# Redesigning a helical minibinder against a sigma-70 region 4 domain protein

## The starting design and how it sat

The target is an RNA polymerase sigma-70 region 4 domain-containing protein; domains of this family typically help recognise promoter DNA. The binder is a minibinder of 82 residues. Structures and changes in binding alike were computed, not measured.

Target: MIDKETFRKTEGRIYRYYENLKKIDMLEHRCMVLENTKEQLRNDIKNTNVSIETDMNMGIGYEERVQTSSTCTSYAEKEIARQVNKMIQEWKDIRKEILKIHSKIRELNKQDPDMKYAIGLLDTQYRLIADMKYKDQLSLEKIGLKLNMDKSTVSRTRERIVKDVSKVVNL

Starting design: MDLFEKVMELFKKYGAKLSDEELEIMKRNYEKLKEKYPGNKDGFKLQLAFVYKARIIDNKDLSDDDKLKLMSDVEKLIDKEN

Modelled complex:
């Protein structure tokens, strides 16, 4: 038999574990968006550079625009180089941000390994109810509607989940 | 050893693989920029650095970390050129 305080403390640990999983999910999504942005930026840098190299090899466009100035790089050429260097810096900054996010995900994954093990022992239906209750924070009534279960059956299952987890994390 | 050869040694040090076509393009870029900016070392350095960094970012053999390191070394090498 589990006392009321141990039940509350265990359920609090379950909520914190699932809160960390939600943070990891959000961070993984942000990494995916940043990777896509970085790839688009790589393509933009490549296409701009290919266009510049093509103009340089033909010689005509640069000579017509620049030859009126004896020693100066044209303003247009300096502006294009400045924009490409800005894109390169953005690419570098995105890479550094991705590395920071991976480090944070690794830190979150190290928290409460006993809880991770205990949740991993739950059978499929208990795990589904735990995900709905503690990750999605659905009411017991809404969980029952989604699973075609009485609210009282969901409530008893929630209590059993906490008891089973408590037996594992308090060994 | 000229600047182009020094840059190619840096690429070799990092294991950056360049096809014969890529090598020809990068050498032509170096020669064209020298011709375009005689006596304008700042313009030459700026253009050469950006063109070579763009080629590093597009390289398919380097990790992103190695791209960062190689770009930094190439920038320093070009900046030191007299």

The starting design lay across target helices with three of its own. Helix 2 covered the target's E53, M56 and N57, with K36 in a salt bridge to the target's E77. Helix 3 ran through the middle: F50 met I52, A81 and V84, I57 met R42, I88 and W91, R55 paired with E53, and D58 with R42. In helix 4, L68 and M71 lay against the target's W91 and K92, while D64 and D65 formed salt bridges with K38 and R95. The target surface was therefore mixed: an apolar strip, with acids at one end and bases at the other.

Each variant below is compared with the working design, meaning the best one so far.

## K36E/Y37M/R55F/M71F

This variant changed K36 in helix 2, Y37 in the loop after it, R55 in helix 3 and M71 in helix 4. Its predicted binding was far weaker, and the starting design remained the working design. K36 and R55 had paired with the target's E77 and E53, and M71 had covered W91 and K92; the new model held no reliable interface. K36E probably hurt by setting an acid near the acidic E77, though the four changes cannot be separated.

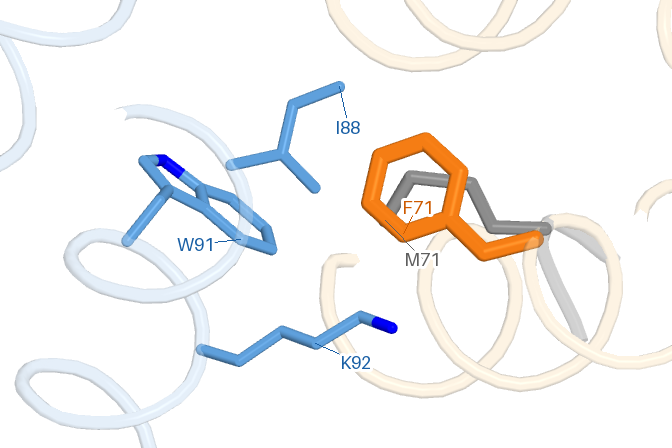
M71F beside target residues I88, W91 and K92, with the old side chain gray, the new one orange and the target blue. Dashes in these pictures mark polar contacts in a single prediction; only those that persist from model to model count as bonds in the text.

## L33F/Y37E/I57K/D64G

Here L33 in helix 2, Y37 in the loop, I57 in helix 3 and D64 in helix 4 all changed. The variant came out far behind in the prediction and was not carried forward. L33 had rested on the target's M56, I57 on R42, I88 and W91, and D64 had paired with K38. None of this was dependably recovered. I57K likely contributed, since it put a positive charge in an apolar contact that also borders R42.

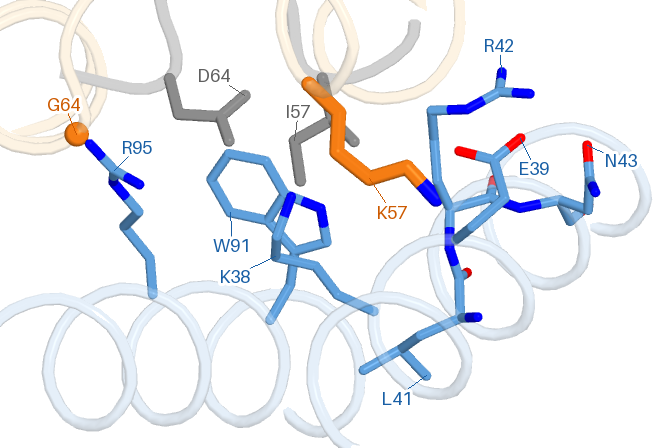
I57K and D64G, laid onto the earlier design's pose, near target residues K38, R42, W91 and R95.

## K36A/A54T/I57F/D58E

One change fell in helix 2 (K36A) and three in helix 3 (A54T, I57F, D58E). Together they were predicted to impair binding severely, so the working design stood. K36A removed the charge that had met the target's E77, A54 had sat against N49, and D58E kept the acid that had faced R42 and K46. With no trustworthy interface in the model, the contacts do not show which change mattered most.

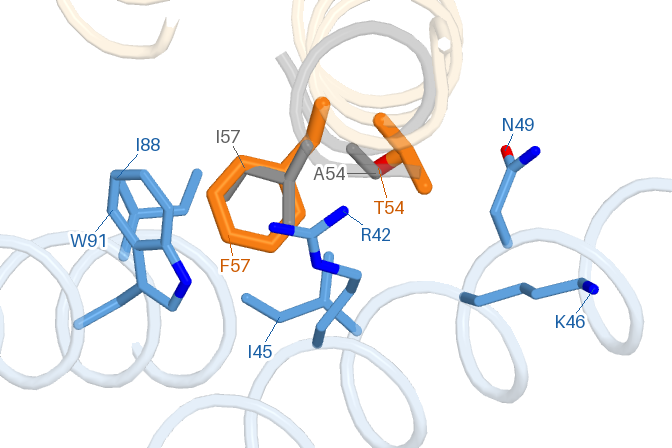
I57F and A54T near target residues R42, I45, N49, I88 and W91.

## R28Y/Q47E/V51F/A54R

R28 in helix 2 and Q47, V51 and A54 in helix 3 were replaced at once. Predicted binding was much reduced, and the working design did not change. R28 had touched the target's N57, V51 had touched E53 and A54 had touched N49, while Q47 had only marginal contact with E77 and A81. The model gave no convincing replacement for these contacts. Q47E may have added repulsion by bringing an acid near E77, but it was not tested alone.

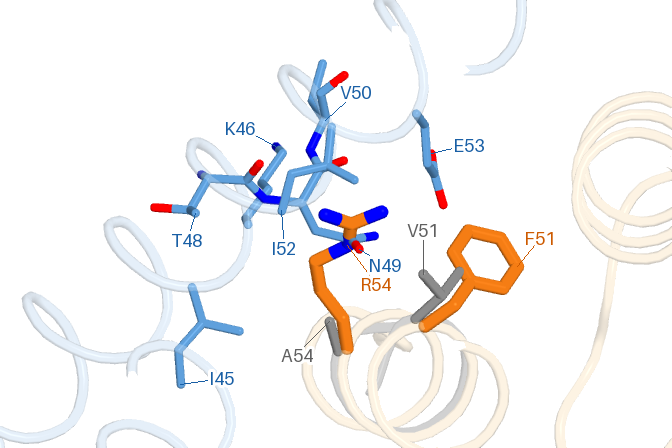
A54R and V51F, laid onto the earlier design's pose, near target residues K46, N49, I52 and E53.

## R55H/I57Q/D64M/M71Y

This variant altered R55 and I57 in helix 3 and D64 and M71 in helix 4. It was predicted to bind far more weakly and was set aside. The original residues had supplied two salt bridges, to the target's E53 and K38, and much of the cover over W91. No secure interface remained in the model. I57Q probably cost something by placing a polar side chain against I88 and W91.

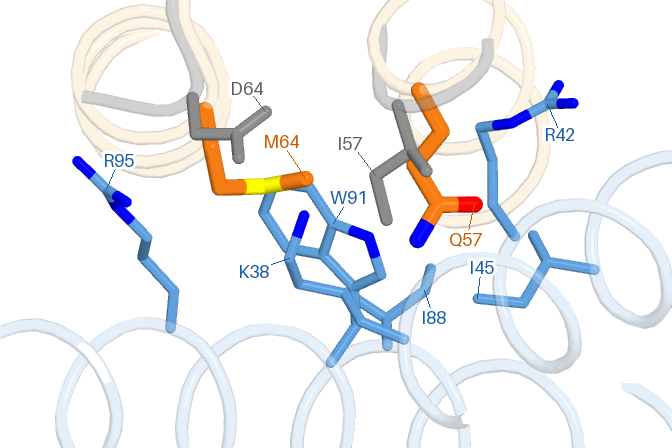
I57Q and D64M, laid onto the earlier design's pose, near target residues K38, R42, I88, W91 and R95.

## K67W

This single change replaced K67 in helix 4. Predicted binding was far weaker, so K67 was kept. The lysine had lain along the target's W91; with tryptophan, the model no longer settled on a credible interface. The much bulkier side chain may not have fitted there, although the contacts do not establish that.

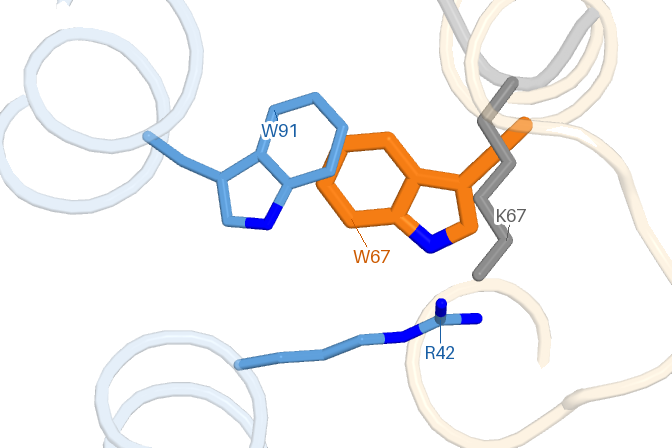
K67W beside target residues R42 and W91.

## Q47I

Q47, in helix 3, became isoleucine. This variant came out ahead in the prediction and became the working design. The glutamine had only grazed the target's E77 and A81, and the isoleucine only grazed I52. More changed around it: K32 gained a hydrogen bond to N57, Y37 settled on E77, and F50 moved from A81 to I45, while V51 lost E53. An apolar side chain probably suited this partly apolar surface better than a polar one.

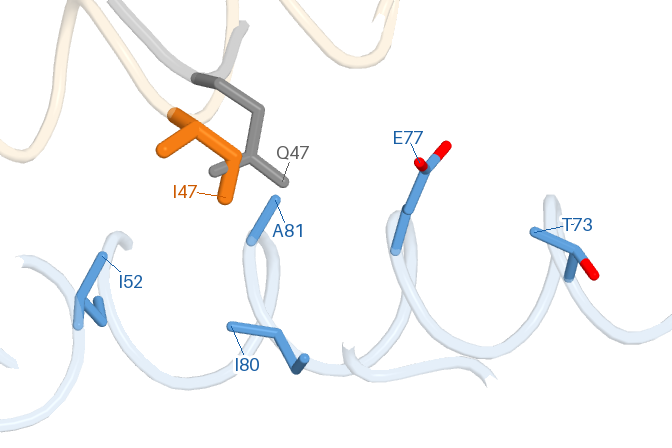
Q47I near target residues I52, T73, E77 and A81.

## K36L

K36, near the end of helix 2, was changed to leucine. Predicted binding was essentially unchanged, and the working design was kept. In that design's model K36 only skimmed the target's Y62, whereas L36 rested on M56 and G59. K32 lost its hydrogen bond to N57. The new apolar contact and the lost polar one may have roughly cancelled.

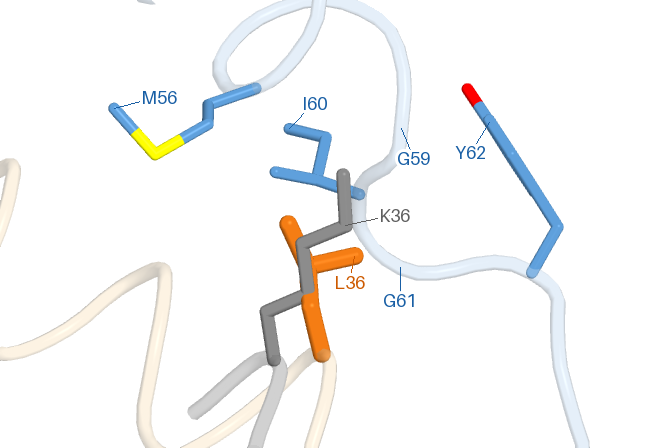
K36L near target residues M56, G59 and Y62.

## N29G/K32E/L46A/D64N

N29 and K32 in helix 2, L46 in helix 3 and D64 in helix 4 changed together. The variant fell far behind in the prediction, leaving the working design in place. N29 had touched the target's M56, K32 had bonded to N57, L46 had covered A81 and D64 had paired with K38. These contacts had no reliable successor. D64N likely weakened the helix 4 end by removing a negative charge that faced K38 and R95.

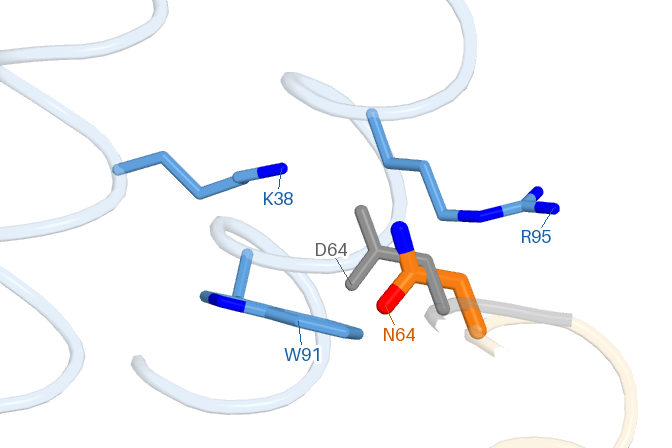
D64N near target residues K38, W91 and R95.

## K32Y/L46S/V51E/M71Y

The changes were K32Y in helix 2, L46S and V51E in helix 3, and M71Y in helix 4. Binding was predicted to be badly impaired, and none was carried forward. K32 had held the target's N57, L46 had covered A81 and M71 had lain on W91 and K92. The model offered no firm interface in return. V51E probably did harm by placing an acid close to E53, though its share is unknown.

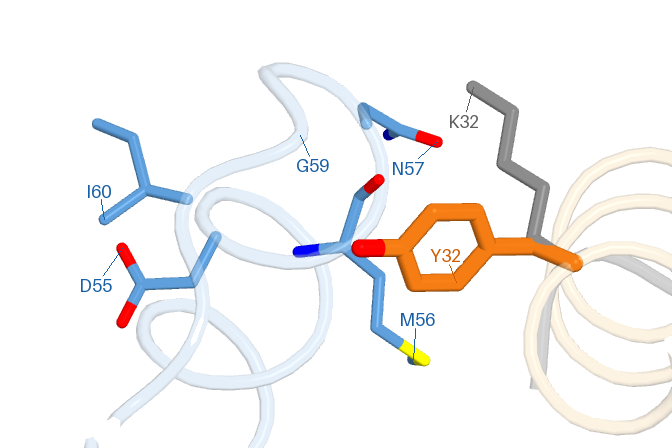
K32Y, laid onto the earlier design's pose, near target residues M56, N57 and G59.

## D58R

D58, in helix 3, was replaced by arginine. Predicted binding was weaker, so the aspartate stayed. D58 had formed a salt bridge with the target's R42 and lain against K46. R58 still touched K46, and it gained a hydrogen bond to N49 and a salt bridge with E53, yet this did not compensate. The likely reason is charge: a base now stood where an acid had faced two bases.

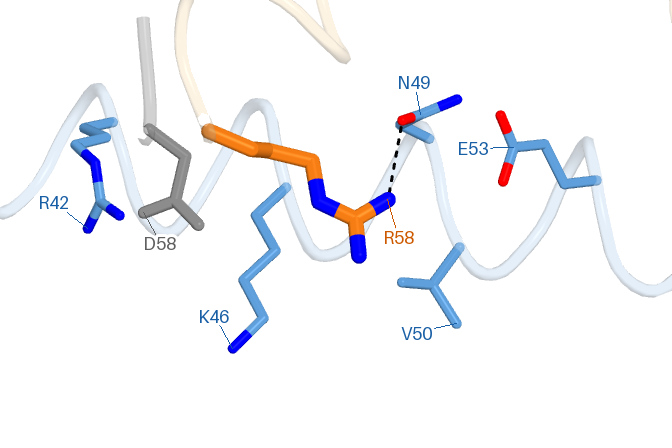
D58R near target residues R42, K46, N49 and E53.

## N29F/K32R/L46F/D58A

This variant changed N29 and K32 in helix 2 and L46 and D58 in helix 3. Its predicted binding was stronger, and all four changes entered the working design. F29 spread over the target's I52, E53 and M56, where N29 had met only M56, and its backbone bonded to N57. The R32 side chain bonded to the backbone of N57, and F46 kept the contact with A81. A58 gave up the salt bridge with R42 but stayed against K46. The wider contact in helix 2 may have outweighed that loss; no single change can take the credit.

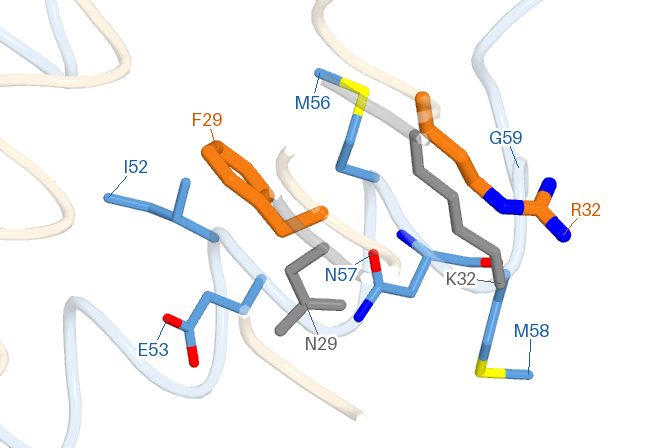
N29F and K32R near target residues I52, E53, M56 and N57.

## F50K/V51S/K60D/I78V

F50 and V51 in helix 3, K60 in the following loop and I78 in helix 4 were changed. Predicted binding improved again, and the variant became the working design. K50 traded contact with the target's A81 for a hydrogen bond to N85, and S51 added a hydrogen bond to N49 while losing touch with E53. D60 formed a salt bridge with R42, which K60 had faced with a like charge. Residue 78 had no steady target contact in either form. Reversing the charge at position 60 is a plausible source of the gain, but the changes were not separated.

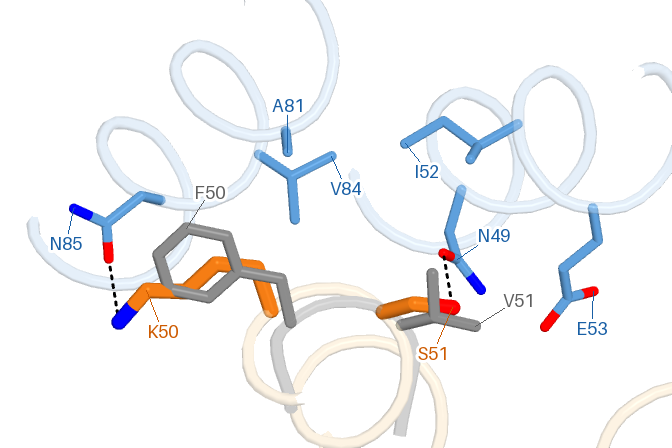
F50K and V51S near target residues N49, E53, A81 and N85.

## E35K

E35, in helix 2, became lysine. Predicted binding was about the same, and the change was not kept. E35 had no steady contact with the target, and K35 came only marginally near E64. L33 lost its contact with M56, and S51 its backbone hydrogen bond to N49. Position 35 probably lay too far from the main interface for its charge to matter much.

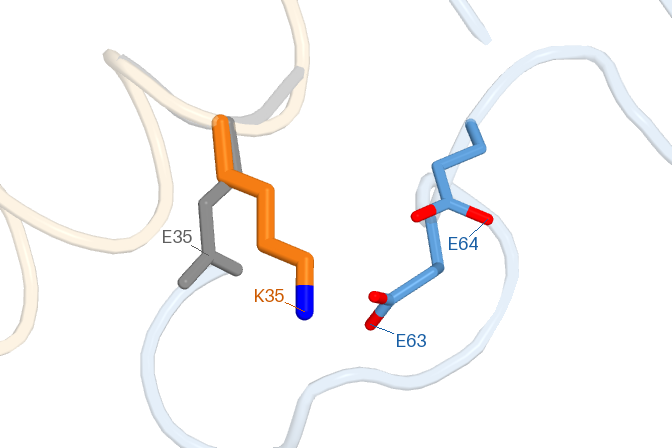
E35K near target residues E63 and E64.

## K36W/Y37H/A54E/L68M

K36 in helix 2, Y37 in the loop, A54 in helix 3 and L68 in helix 4 changed together. The variant was predicted to bind far less well, and the working design stood. K36 had paired with the target's E77, Y37 had hydrogen-bonded to the same residue, and L68 had covered W91, K92 and R95. No dependable interface was modelled afterwards. K36W removed a charge facing E77, but K36L had been tolerated earlier, so that loss alone is an unlikely explanation.

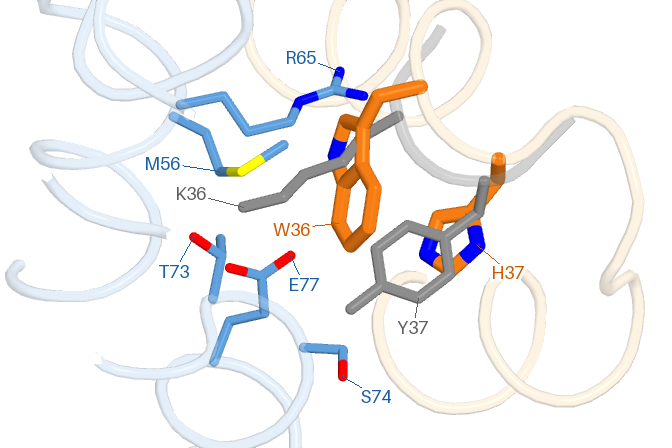
K36W and Y37H, laid onto the earlier design's pose, near target residues M56, S74 and E77.

## R32K/K36L/F46Y/A58K

Two changes lay in helix 2 (R32K, K36L) and two in helix 3 (F46Y, A58K). Predicted binding was sharply reduced, and all four were dropped. R32 had touched the target's M56, F46 had covered A81 and R82, and A58 had sat against K46. The model lost any clear interface. A58K is a likely contributor, because it brought a positive charge towards R42 and K46, much as D58R had.

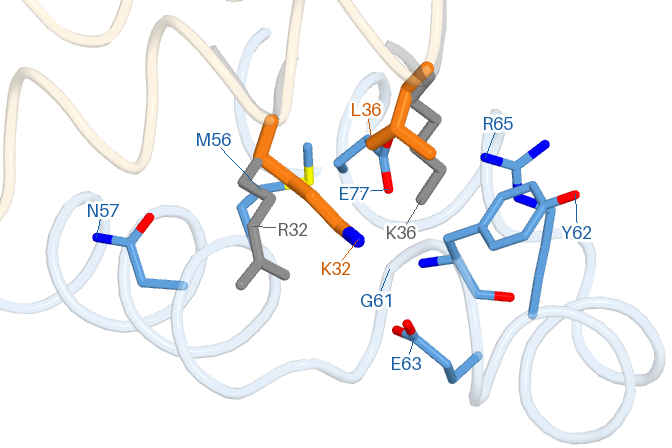
K36L and R32K, laid onto the earlier design's pose, near target residues M56, N57, Y62 and E77.

## F29N/G43S/I47V/K50Q

F29 in helix 2 and G43, I47 and K50 in helix 3 were replaced. Predicted binding showed no real difference, so the working design was retained. N29 kept only the target's E53, V47 held the same neighbours as I47, and Q50 lost its hydrogen bond to N85 but reached A81 and V84. S43 only brushed K78. Meanwhile R32 gained a salt bridge with E77. These gains and losses may have balanced.

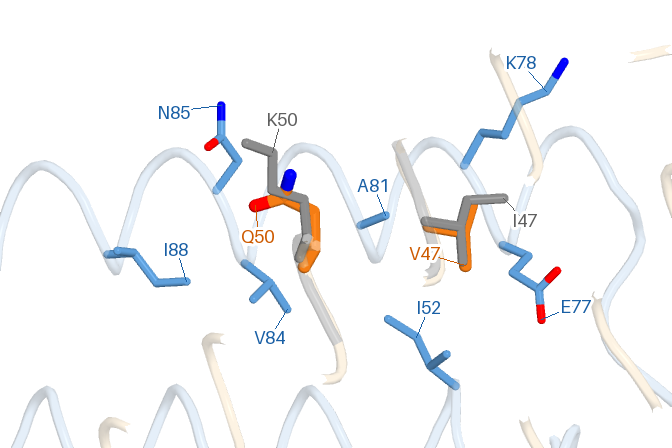
I47V and K50Q near target residues E77, K78, A81, V84 and N85.

## D65I

D65, in helix 4, was changed to isoleucine. Predicted binding was level with the working design, which kept its aspartate. D65 had formed a salt bridge with the target's R95, while I65 had only slight contact with it. S51 gained a hydrogen bond to E53, and L33 lost M56. The salt bridge at position 65 probably contributed little overall.

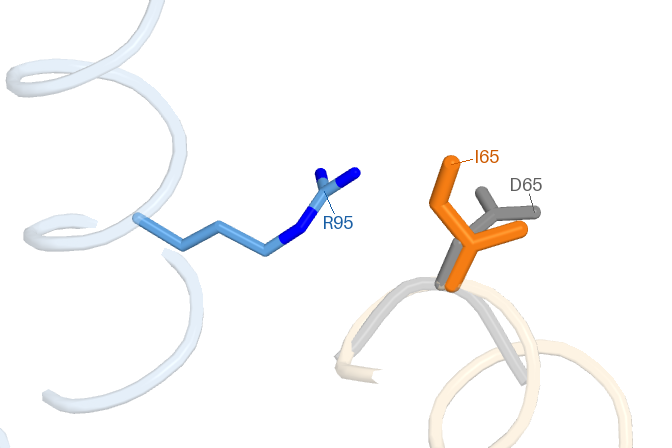
D65I beside target residue R95.

## The final design

The best design overall was the working design that F50K/V51S/K60D/I78V produced. It was predicted to bind far more strongly than the starting design, through a confidently modelled interface.

Final design: MDLFEKVMELFKKYGAKLSDEELEIMKRFYERLKEKYPGNKDGFKFILAKSYKARIIANDDLSDDDKLKLMSDVEKLVDKEN

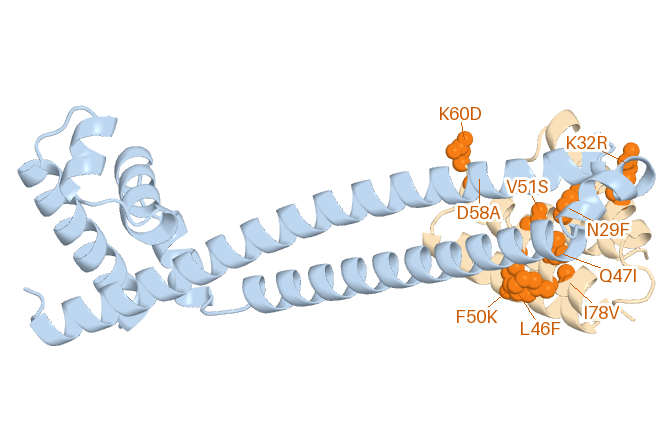
The whole final complex, with the target pale blue, the binder pale orange and the side chains that differ from the start as orange spheres.

## What this target wants from a binder

The predictions favor an apolar centre with charges matched at each end. Around the target's I88 and W91, they favor keeping I57 and L68 apolar; every variant that changed either fell far behind, though always alongside other changes. K67 also belongs here, and tryptophan in its place was clearly disfavored on its own. Near A81, isoleucine at 47 was favored over glutamine, and valine appeared acceptable. Position 46 seems to want a large apolar side chain: phenylalanine sat in a successful combination, while alanine, serine and tyrosine sat in failed ones.

Towards the target's R42, K46 and K38, the predictions favor acids or neutral residues over bases. D58R was worse alone, A58K failed in company, and D60 and D64 both paired with target bases in the final model. Not every salt bridge is essential, since D65I changed little.

Towards E53 and E77, bases such as R55 and K36 suit the charge, and added acids are best avoided. K36L was tolerated, so position 36 has some freedom. Arginine at 32 and phenylalanine at 29 both arrived in a successful combination, but asparagine at 29 later did about as well, so the aromatic ring is not a firm requirement. At 50 and 51, polar side chains that can reach N85 and N49 look suitable, though their separate effects remain untested.